The target is a VOC family protein from Paenibacillus.

Target sequence: MCGRGSVLNRVVHFELLSRDPGAAASFYADVFGWKTVRGEGDYYRLITGEEGDGTRGINGAAVRPMLPSLPAQTVNTIHVKDLPAYAEKVRSRGGRTLSDVIPLAGVGRFQYCADPDGTPFGLIEYDD

Starting nanobody binder, numbered sequentially along its chain: EVQLVESGGGVVQPGRSLRLSCAASGFNDKTDAAHWVRQAPGKGLEWIGYIMMDMRQNYNPSLKSLVTISRDDSTNTLYLQMNSLRAEDTAIYYCAKSMFINRDYQHEALYAYWGKGTLVTVSS

Predicted structure:
Amino acid sequence: MCGRGSVLNRVVHFELLSRDPGAAASFYADVFGWKTVRGEGDYYRLITGEEGDGTRGINGAAVRPMLPSLPAQTVNTIHVKDLPAYAEKVRSRGGRTLSDVIPLAGVGRFQYCADPDGTPFGLIEYDD
Amino acid sequence: EVQLVESGGGVVQPGRSLRLSCAASGFNDKTDAAHWVRQAPGKGLEWIGYIMMDMRQNYNPSLKSLVTISRDDSTNTLYLQMNSLRAEDTAIYYCAKSMFINRDYQHEALYAYWGKGTLVTVSS
């Protein structure tokens, strides 16, 4: 079902799970020139491009794992409409949901999932 | 600096009540929300509810009658009150912060910051 004429269902954010997010942010800034902005705590925004600069790409973050058992890895977040429907589709195609739907006040709702190999990813549905 | 430190977990008998605390700092935006989330052994994350800095609240409908979230601004402490505990309430309980750095840009996703969790074991 993916892909035919849809502008949705794209990766809109990446999170680099790290036990030392500051060191990770510094590495990518040094190597690739990404702008890094320290948020609150050990959350670092990784700005690979500015909105409206004509380039392609997505921005992300370096952050501690959302579950202590998760290894260092990248977690992509996919923007969808009708998050419950896509969560059910994930389950019906051999994936799993790793969390309940998490409401994000003022933003929308989010859910962690995994593909059949256990690779985690996020689903986000923005409020109107 | 955002810091989230949960406390108050331990072993508790069925039918009892328990109040968990989250020492929280770095909540500065009126739209910041503090969440309670739990993970029972072998289960996924179960969302309990949130409270915003402006005191608006929302709860998981299946838990709404059993839990109350509150906040004490003078101590920057978040609370989760749980009543009539059952063995199925055994879990690691986390507090978490959500914020949206740029809510007008649909390309920038929300991030969440999690504490280390506190274990609640409900057993006789």
């Amino acid at each position: 079902m993916c892909g035919r004429g849809s502008v949705l269902n794209r990766v809109v954010h990446f999170e680099l799970l790290s036990r030392d997010p500051g060191a990770a942010a510094s590495f990518y800034a040094d190597v690739f020139g990404w702008k890094t902005v320290r948020g609150e705590g050990d959350y670092y925004r990784l700005i690979t491009g500015e909105e409206g600069d004509g380039t392609r790409g997505i921005n992300g973050a370096a952050v501690r794992p959302m579950l202590p058992s998760l290894p260092a890895q990248t977690v992509n977040t996919i923007h969808v409409k009708d998050l419950p429907a896509y969560a059910e589709k994930v389950r019906s195609r051999g994936g799993r949901t790793l969390s309940d739907v998490i409401p994000l006040a003022g933003v929308g709702r989010f859910q962690y999932c995994a593909d059949p190999d256990g690779t985690p990813f996020g689903l986000i549905e923005y409020d109107d | 600096e955002v810091q989230l430190v949960e406390s108050g977990g331990g072993v508790v008998q069925p039918g009892r009540s328990l109040r968990l605390s989250c020492a929280a700092s770095g909540f500065n935006d009126k739209t910041d929300a503090a969440h309670w989330v739990r993970q029972a052994p072998g289960k996924g994350l179960e969302w309990i509810g949130y409270i915003m800095m402006d005191m608006r609240q929302n709860y998981n409908p299946s838990l709404k009658s059993l839990v109350t979230i509150s906040r004490d601004d003078s101590t920057n402490t978040l609370y989760l009150q749980m009543n009539s505990l059952r063995a199925e309430d055994t879990a690691i309980y986390y507090c978490a912060k959500s914020m949206f750095i740029n809510r007008d840009y649909q390309h920038e996703a929300l991030y969440a910051y999690w504490g280390k969790g506190t274990l609640v074991t409900v057993s006789s």

All structures and outcomes here are computed, and none has been confirmed by experiment.

## Round 1

Binder F27 grazes target E40, binder Y105 rests against target E51, and binder Q106 has no steady partner. Is binding lost with F to L at position 27, Y to V at position 105 and Q to G at position 106?

Prediction: Yes, binding declines, so the starting design remains the reference, the best so far on which each round builds. No reliable bound pose emerges, and no single substitution can be blamed.

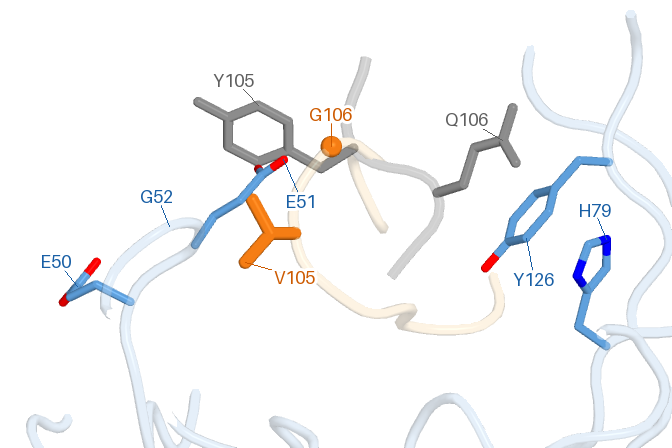
Y to V at position 105 and Q to G at position 106 near target E51 and Y126, with old side chains gray, new ones orange and target residues blue. Dashes in these pictures mark polar contacts in a single prediction; the description keeps to bonds found in a majority of the models.

## Round 2

In CDR2, binder Y50 lies against target P103 and A105. Does Y to V at position 50 give better affinity than the reference has?

Prediction: No, poorer affinity, and the binder's placement becomes uncertain. The short, branched valine probably cannot cover this nonpolar patch as the ring does.

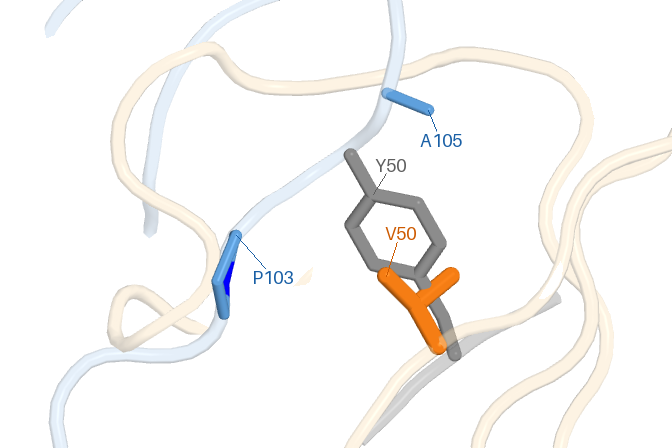
Y to V at position 50, beside target P103 and A105.

## Round 3

In CDR3, binder H107 brushes target V12, and binder E108 forms a salt bridge with target R45. With H to M at position 107 and E to Q at position 108, is the variant a poorer binder than the reference?

Prediction: Yes, a poorer binder, without a dependable pose. Removing the charge that pairs with target R45 is a plausible cause, though the methionine may contribute.

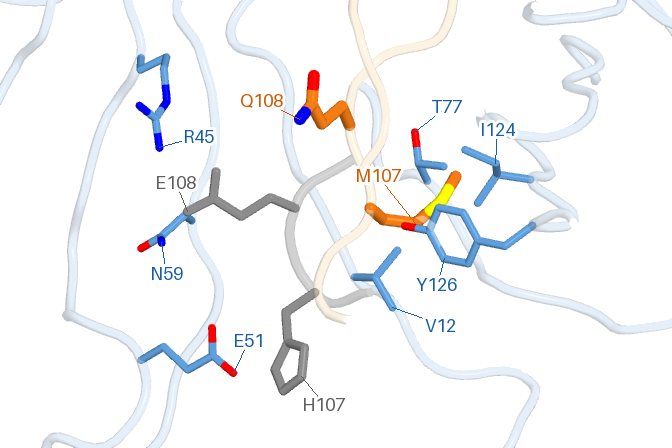
H to M at position 107 and E to Q at position 108, near target V12 and R45.

## Round 4

Binder Y50 covers target P103 and A105, while binder M99 meets target E40. How do Y to M at position 50 and M to Y at position 99 look for binding?

Prediction: Poor; binding deteriorates and the pose is unresolved. Losing the ring at position 50 may again matter, but the effect of the bulkier residue at 99 cannot be separated from it.

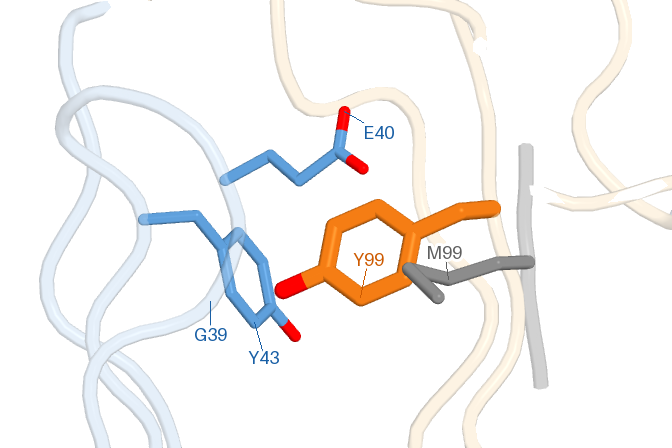
M to Y at position 99, near target G39, E40 and Y43.

## Round 5

Binder A33, in CDR1, just reaches target A105, which binder Y50 also contacts. If we change A to G at position 33 and Y to F at position 50, do we lose affinity?

Prediction: Yes, affinity falls, with no convincing pose. The ring survives, so the missing hydroxyl or glycine's added flexibility may be responsible.

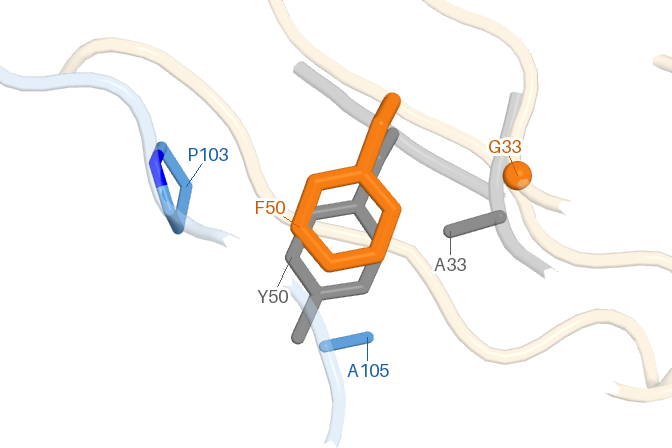
A to G at position 33 and Y to F at position 50, beside target P103 and A105.

## Round 6

Binder A112, in CDR3, makes only faint contact with target V63. Is binding lost with A to Y at position 112?

Prediction: No, it's gained, and this variant becomes the reference. The tyrosine lies against target I102, probably filling nonpolar space that alanine leaves empty. Elsewhere, binder F100 picks up target G106, and binder Y113 leaves target D42.

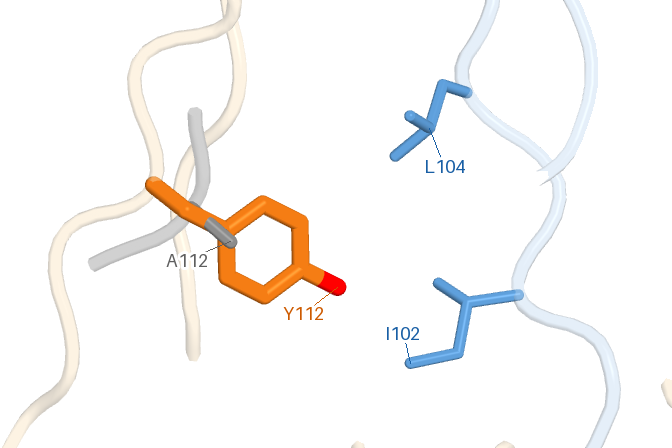
A to Y at position 112, near target I102 and L104.

## Round 7

Binder L110 sits against target L104, and binder Y113 against target E40 and G41. Do L to V at position 110 and Y to W at position 113 give better affinity than the reference has?

Prediction: No, about equal affinity, so neither is kept. Valine preserves the hydrophobic contact with target L104. The tryptophan finds no steady partner and binder F100 loses target G106, apparently at little net cost.

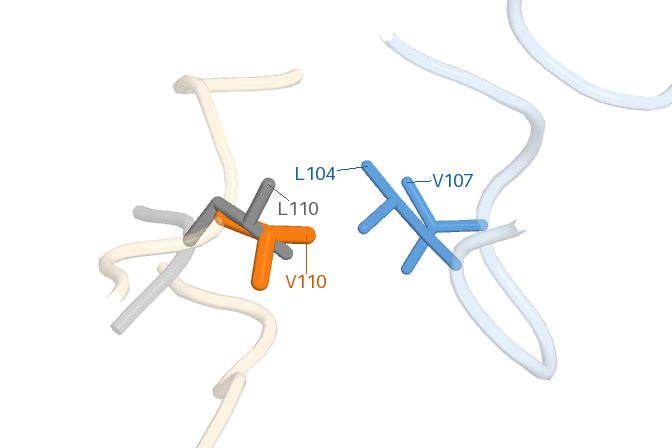
L to V at position 110, beside target L104 and V107.

## Round 8

Binder A109 has no lasting target contact in the reference. Is the variant with A to Y at position 109 a poorer binder?

Prediction: No, an equivalent binder, and the reference stands. The ring reaches target L104 and I124, so added contact need not mean added affinity.

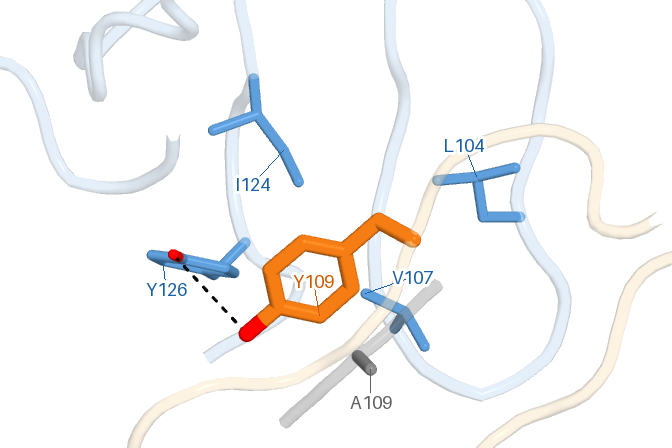
A to Y at position 109, near target L104 and I124.

## Round 9

Binder Y113 leans on the target loop at E40 and G41. How does Y to A at position 113 look for binding?

Prediction: Very poor; binding deteriorates sharply and no trustworthy pose remains. Since tryptophan is tolerated without steady contact, a large aromatic here may support the shape of CDR3.

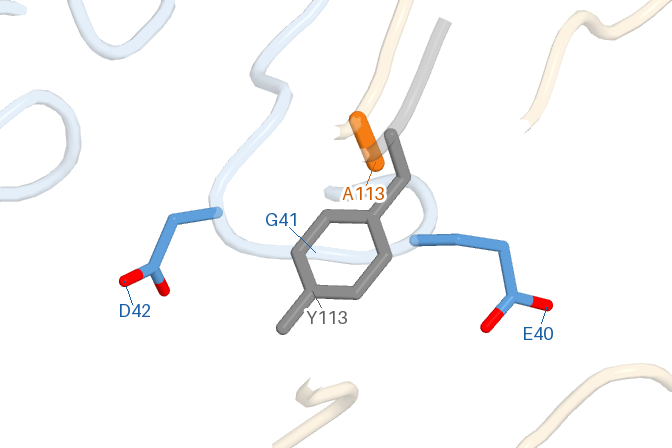
Y to A at position 113, beside target E40, G41 and D42.

## Round 10

Binder F100 contacts target G106 and V107, and binder Y111 contacts target Y43. If we change F to A at position 100 and Y to E at position 111, do we lose affinity?

Prediction: No, we gain it, and both substitutions enter the reference. The alanine skims target A105 and V107, while the glutamate stays against target Y43. Binder M99 now meets target E40, and binder Y113 hydrogen-bonds to that residue's backbone and touches target Y43. Less bulk may let CDR3 settle closer, though neither substitution is tested alone.

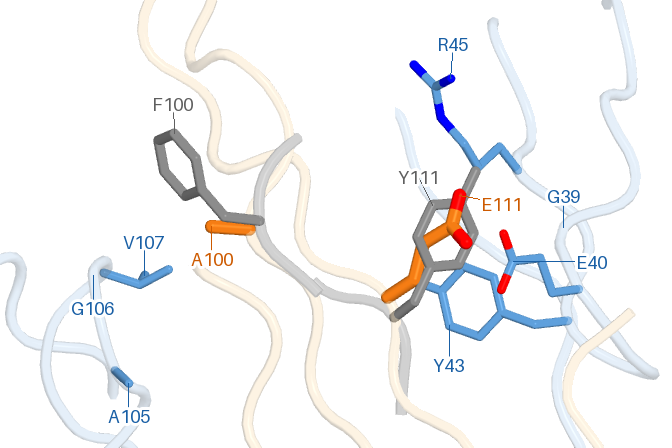
F to A at position 100 and Y to E at position 111, near target E40, Y43 and V107.

## Round 11

Binder A33 lightly touches target A105. Is binding lost with A to F at position 33?

Prediction: Yes, binding declines steeply, and the binder cannot be placed with confidence. There is probably too little room for a ring here.

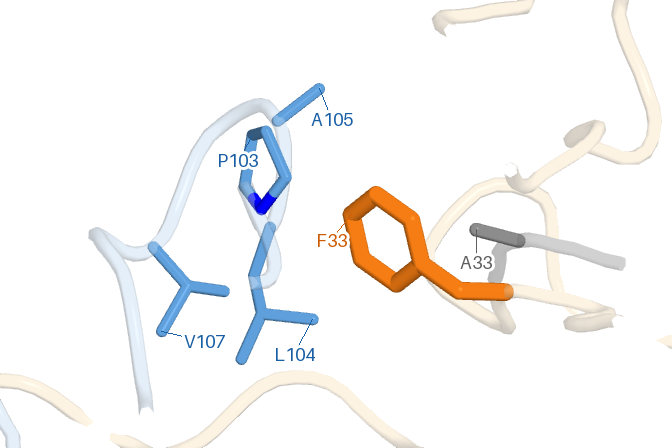
A to F at position 33, near target P103, L104 and A105.

## Round 12

Binder M52, in CDR2, rests on target A105. Does M to T at position 52 give better affinity than the reference has?

Prediction: No, about equal affinity, so methionine stays. The shorter threonine only grazes target A105. Binder T31 gains target G106, perhaps offsetting the contacts that binder V2 and Y113 lose with target E40 and Y43, respectively.

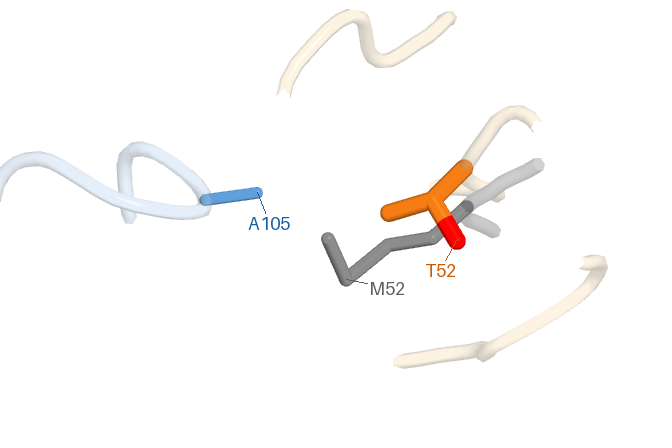
M to T at position 52, beside target A105.

## Round 13

Binder S98 brushes target L104, and binder I101 brushes target R45. With S to I at position 98 and I to Y at position 101, is the variant a poorer binder than the reference?

Prediction: No, it is a better binder and becomes the reference. The new isoleucine lightly meets target I102 and L104, while the tyrosine lies against target R45. Binder A100 and A109 gain target V107 and H13, respectively, and binder E111 hydrogen-bonds to the backbone of target E40. Aromatic rings suit arginine's flat charged group, which may help, but the gain belongs to the pair.

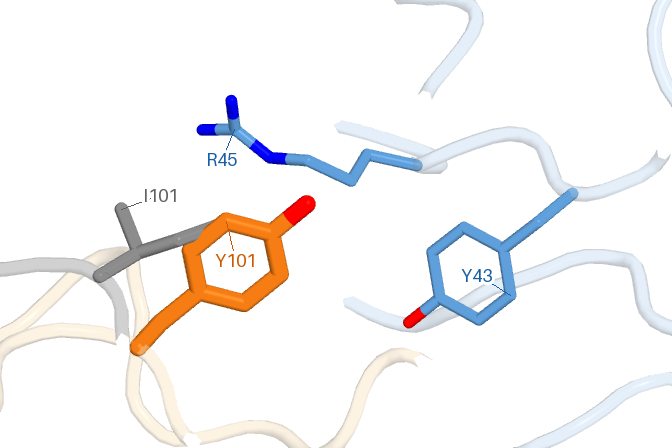
I to Y at position 101, near target Y43 and R45.

## Round 14

Binder N28 has no steady target partner, and binder A109 touches target H13. How do N to T at position 28 and A to Y at position 109 look for binding?

Prediction: Unremarkable, with binding essentially unchanged and neither substitution kept. The threonine remains unengaged and the tyrosine inherits alanine's partner. Binder I98 gains target F110 without evident benefit.

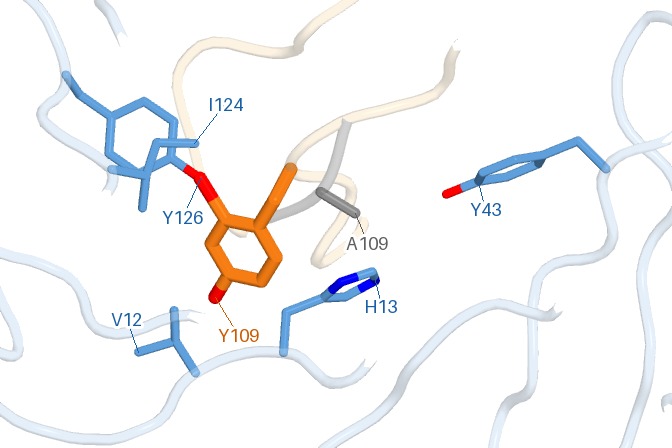
A to Y at position 109, near target V12, H13 and Y43.

## Round 15

Binder Y50 contacts target A105, and binder Y101 contacts target R45. Binder Y112 now hydrogen-bonds to target E15 and the target's own Y112, nestling against target E15, V63 and M66. If we change Y to F at position 50, Y to P at position 101 and Y to E at position 112, do we lose affinity?

Prediction: Yes, affinity falls greatly, leaving no credible pose. The glutamate may repel target E15, proline may distort CDR3, and position 50 again loses its hydroxyl. Their shares of the loss are unknown.

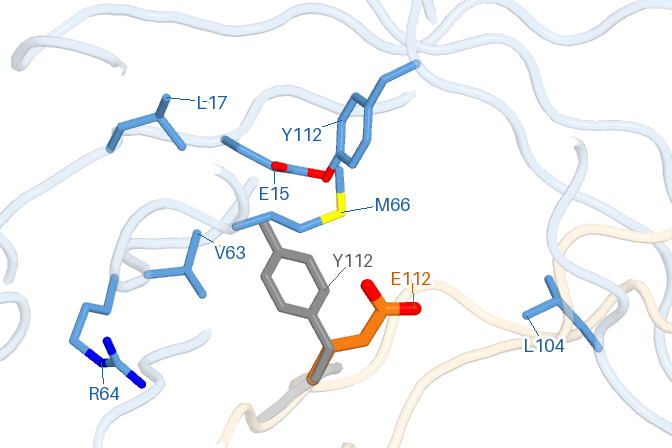
Y to E at position 112, near target E15, V63, M66 and Y112.

## Round 16

Binder R103, in CDR3, lies against target Y126. Is binding lost with R to K at position 103?

Prediction: No, it's preserved, and the reference keeps its arginine. Lysine makes no steady contact, and binder A109 loses target H13, suggesting that both contacts are dispensable.

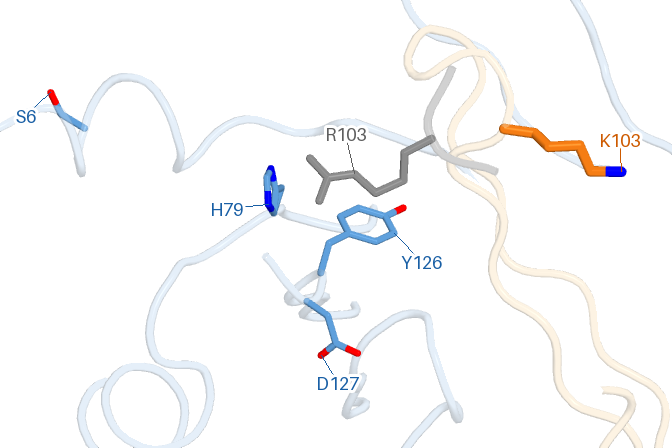
R to K at position 103, near target Y126 and D127.

## Round 17

Binder D32 and Q57 lack steady target contacts, while binder A109 touches target H13. Do D to Y at position 32, Q to T at position 57 and A to Y at position 109 give better affinity than the reference has?

Prediction: Yes, better affinity, and all three are kept. Binder Y32 rests on target E40, binder Y109 meets target R45, and binder T57 stays unengaged. Target E40 gains hydrogen bonds with the backbone of binder N28 and D29, while losing its hydrogen bond to binder V2, salt bridge to binder K97 and contact with binder M99. Because tyrosine at 109 brings no gain in earlier rounds, replacing an acid near target E40 is a plausible cause, though it is not isolated.

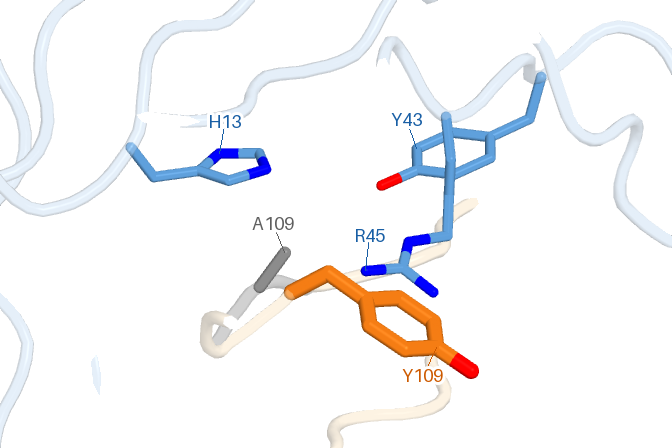
A to Y at position 109, near target H13, Y43 and R45.

## What this target wants

The round 17 design is the best overall and is predicted to bind far better than the start.

Final sequence: EVQLVESGGGVVQPGRSLRLSCAASGFNDKTYAAHWVRQAPGKGLEWIGYIMMDMRTNYNPSLKSLVTISRDDSTNTLYLQMNSLRAEDTAIYYCAKIMAYNRDYQHEYLEYYWGKGTLVTVSS

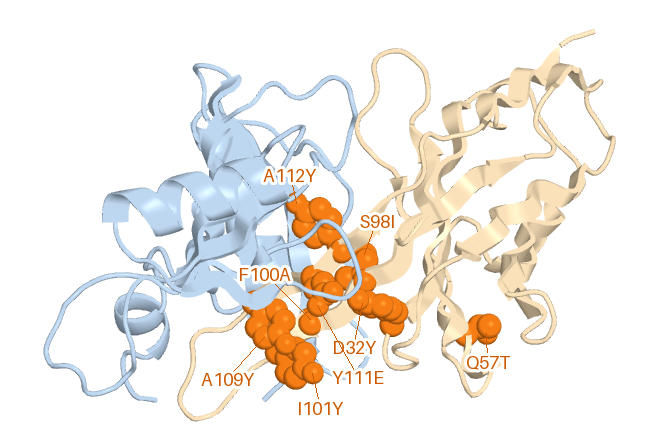
The final complex, with the target pale blue, the binder pale orange and side chains that differ from the start as orange spheres.

The predictions favor aromatics at the end of the binder's CDR3. Tyrosine at 112, the only substitution to improve predicted binding alone, offers a ring to target V63 and hydrogen bonds to target E15 and Y112. Binder position 113 favors a large aromatic beside the target's E40 to Y43 loop, which binder Y32, E111 and the CDR1 backbone also engage.

Along the target's L98 to V107 stretch, the models favor tyrosine at binder position 50, alanine at 33 and an aliphatic side chain at 110. Binder framework residues L45 and W47 add nonpolar contact and backbone hydrogen bonds there, though neither is varied. Binder A100 with E111, and I98 with Y101, are favored as pairs, while positions 52, 103 and 109 tolerate the replacements tried.

The predictions argue against a bulky ring at binder position 33, alanine at 113 and replacing the tyrosine at 50. More tentatively, since these come with other substitutions, they disfavor an acid at 112, proline at 101 and loss of the charge at 108.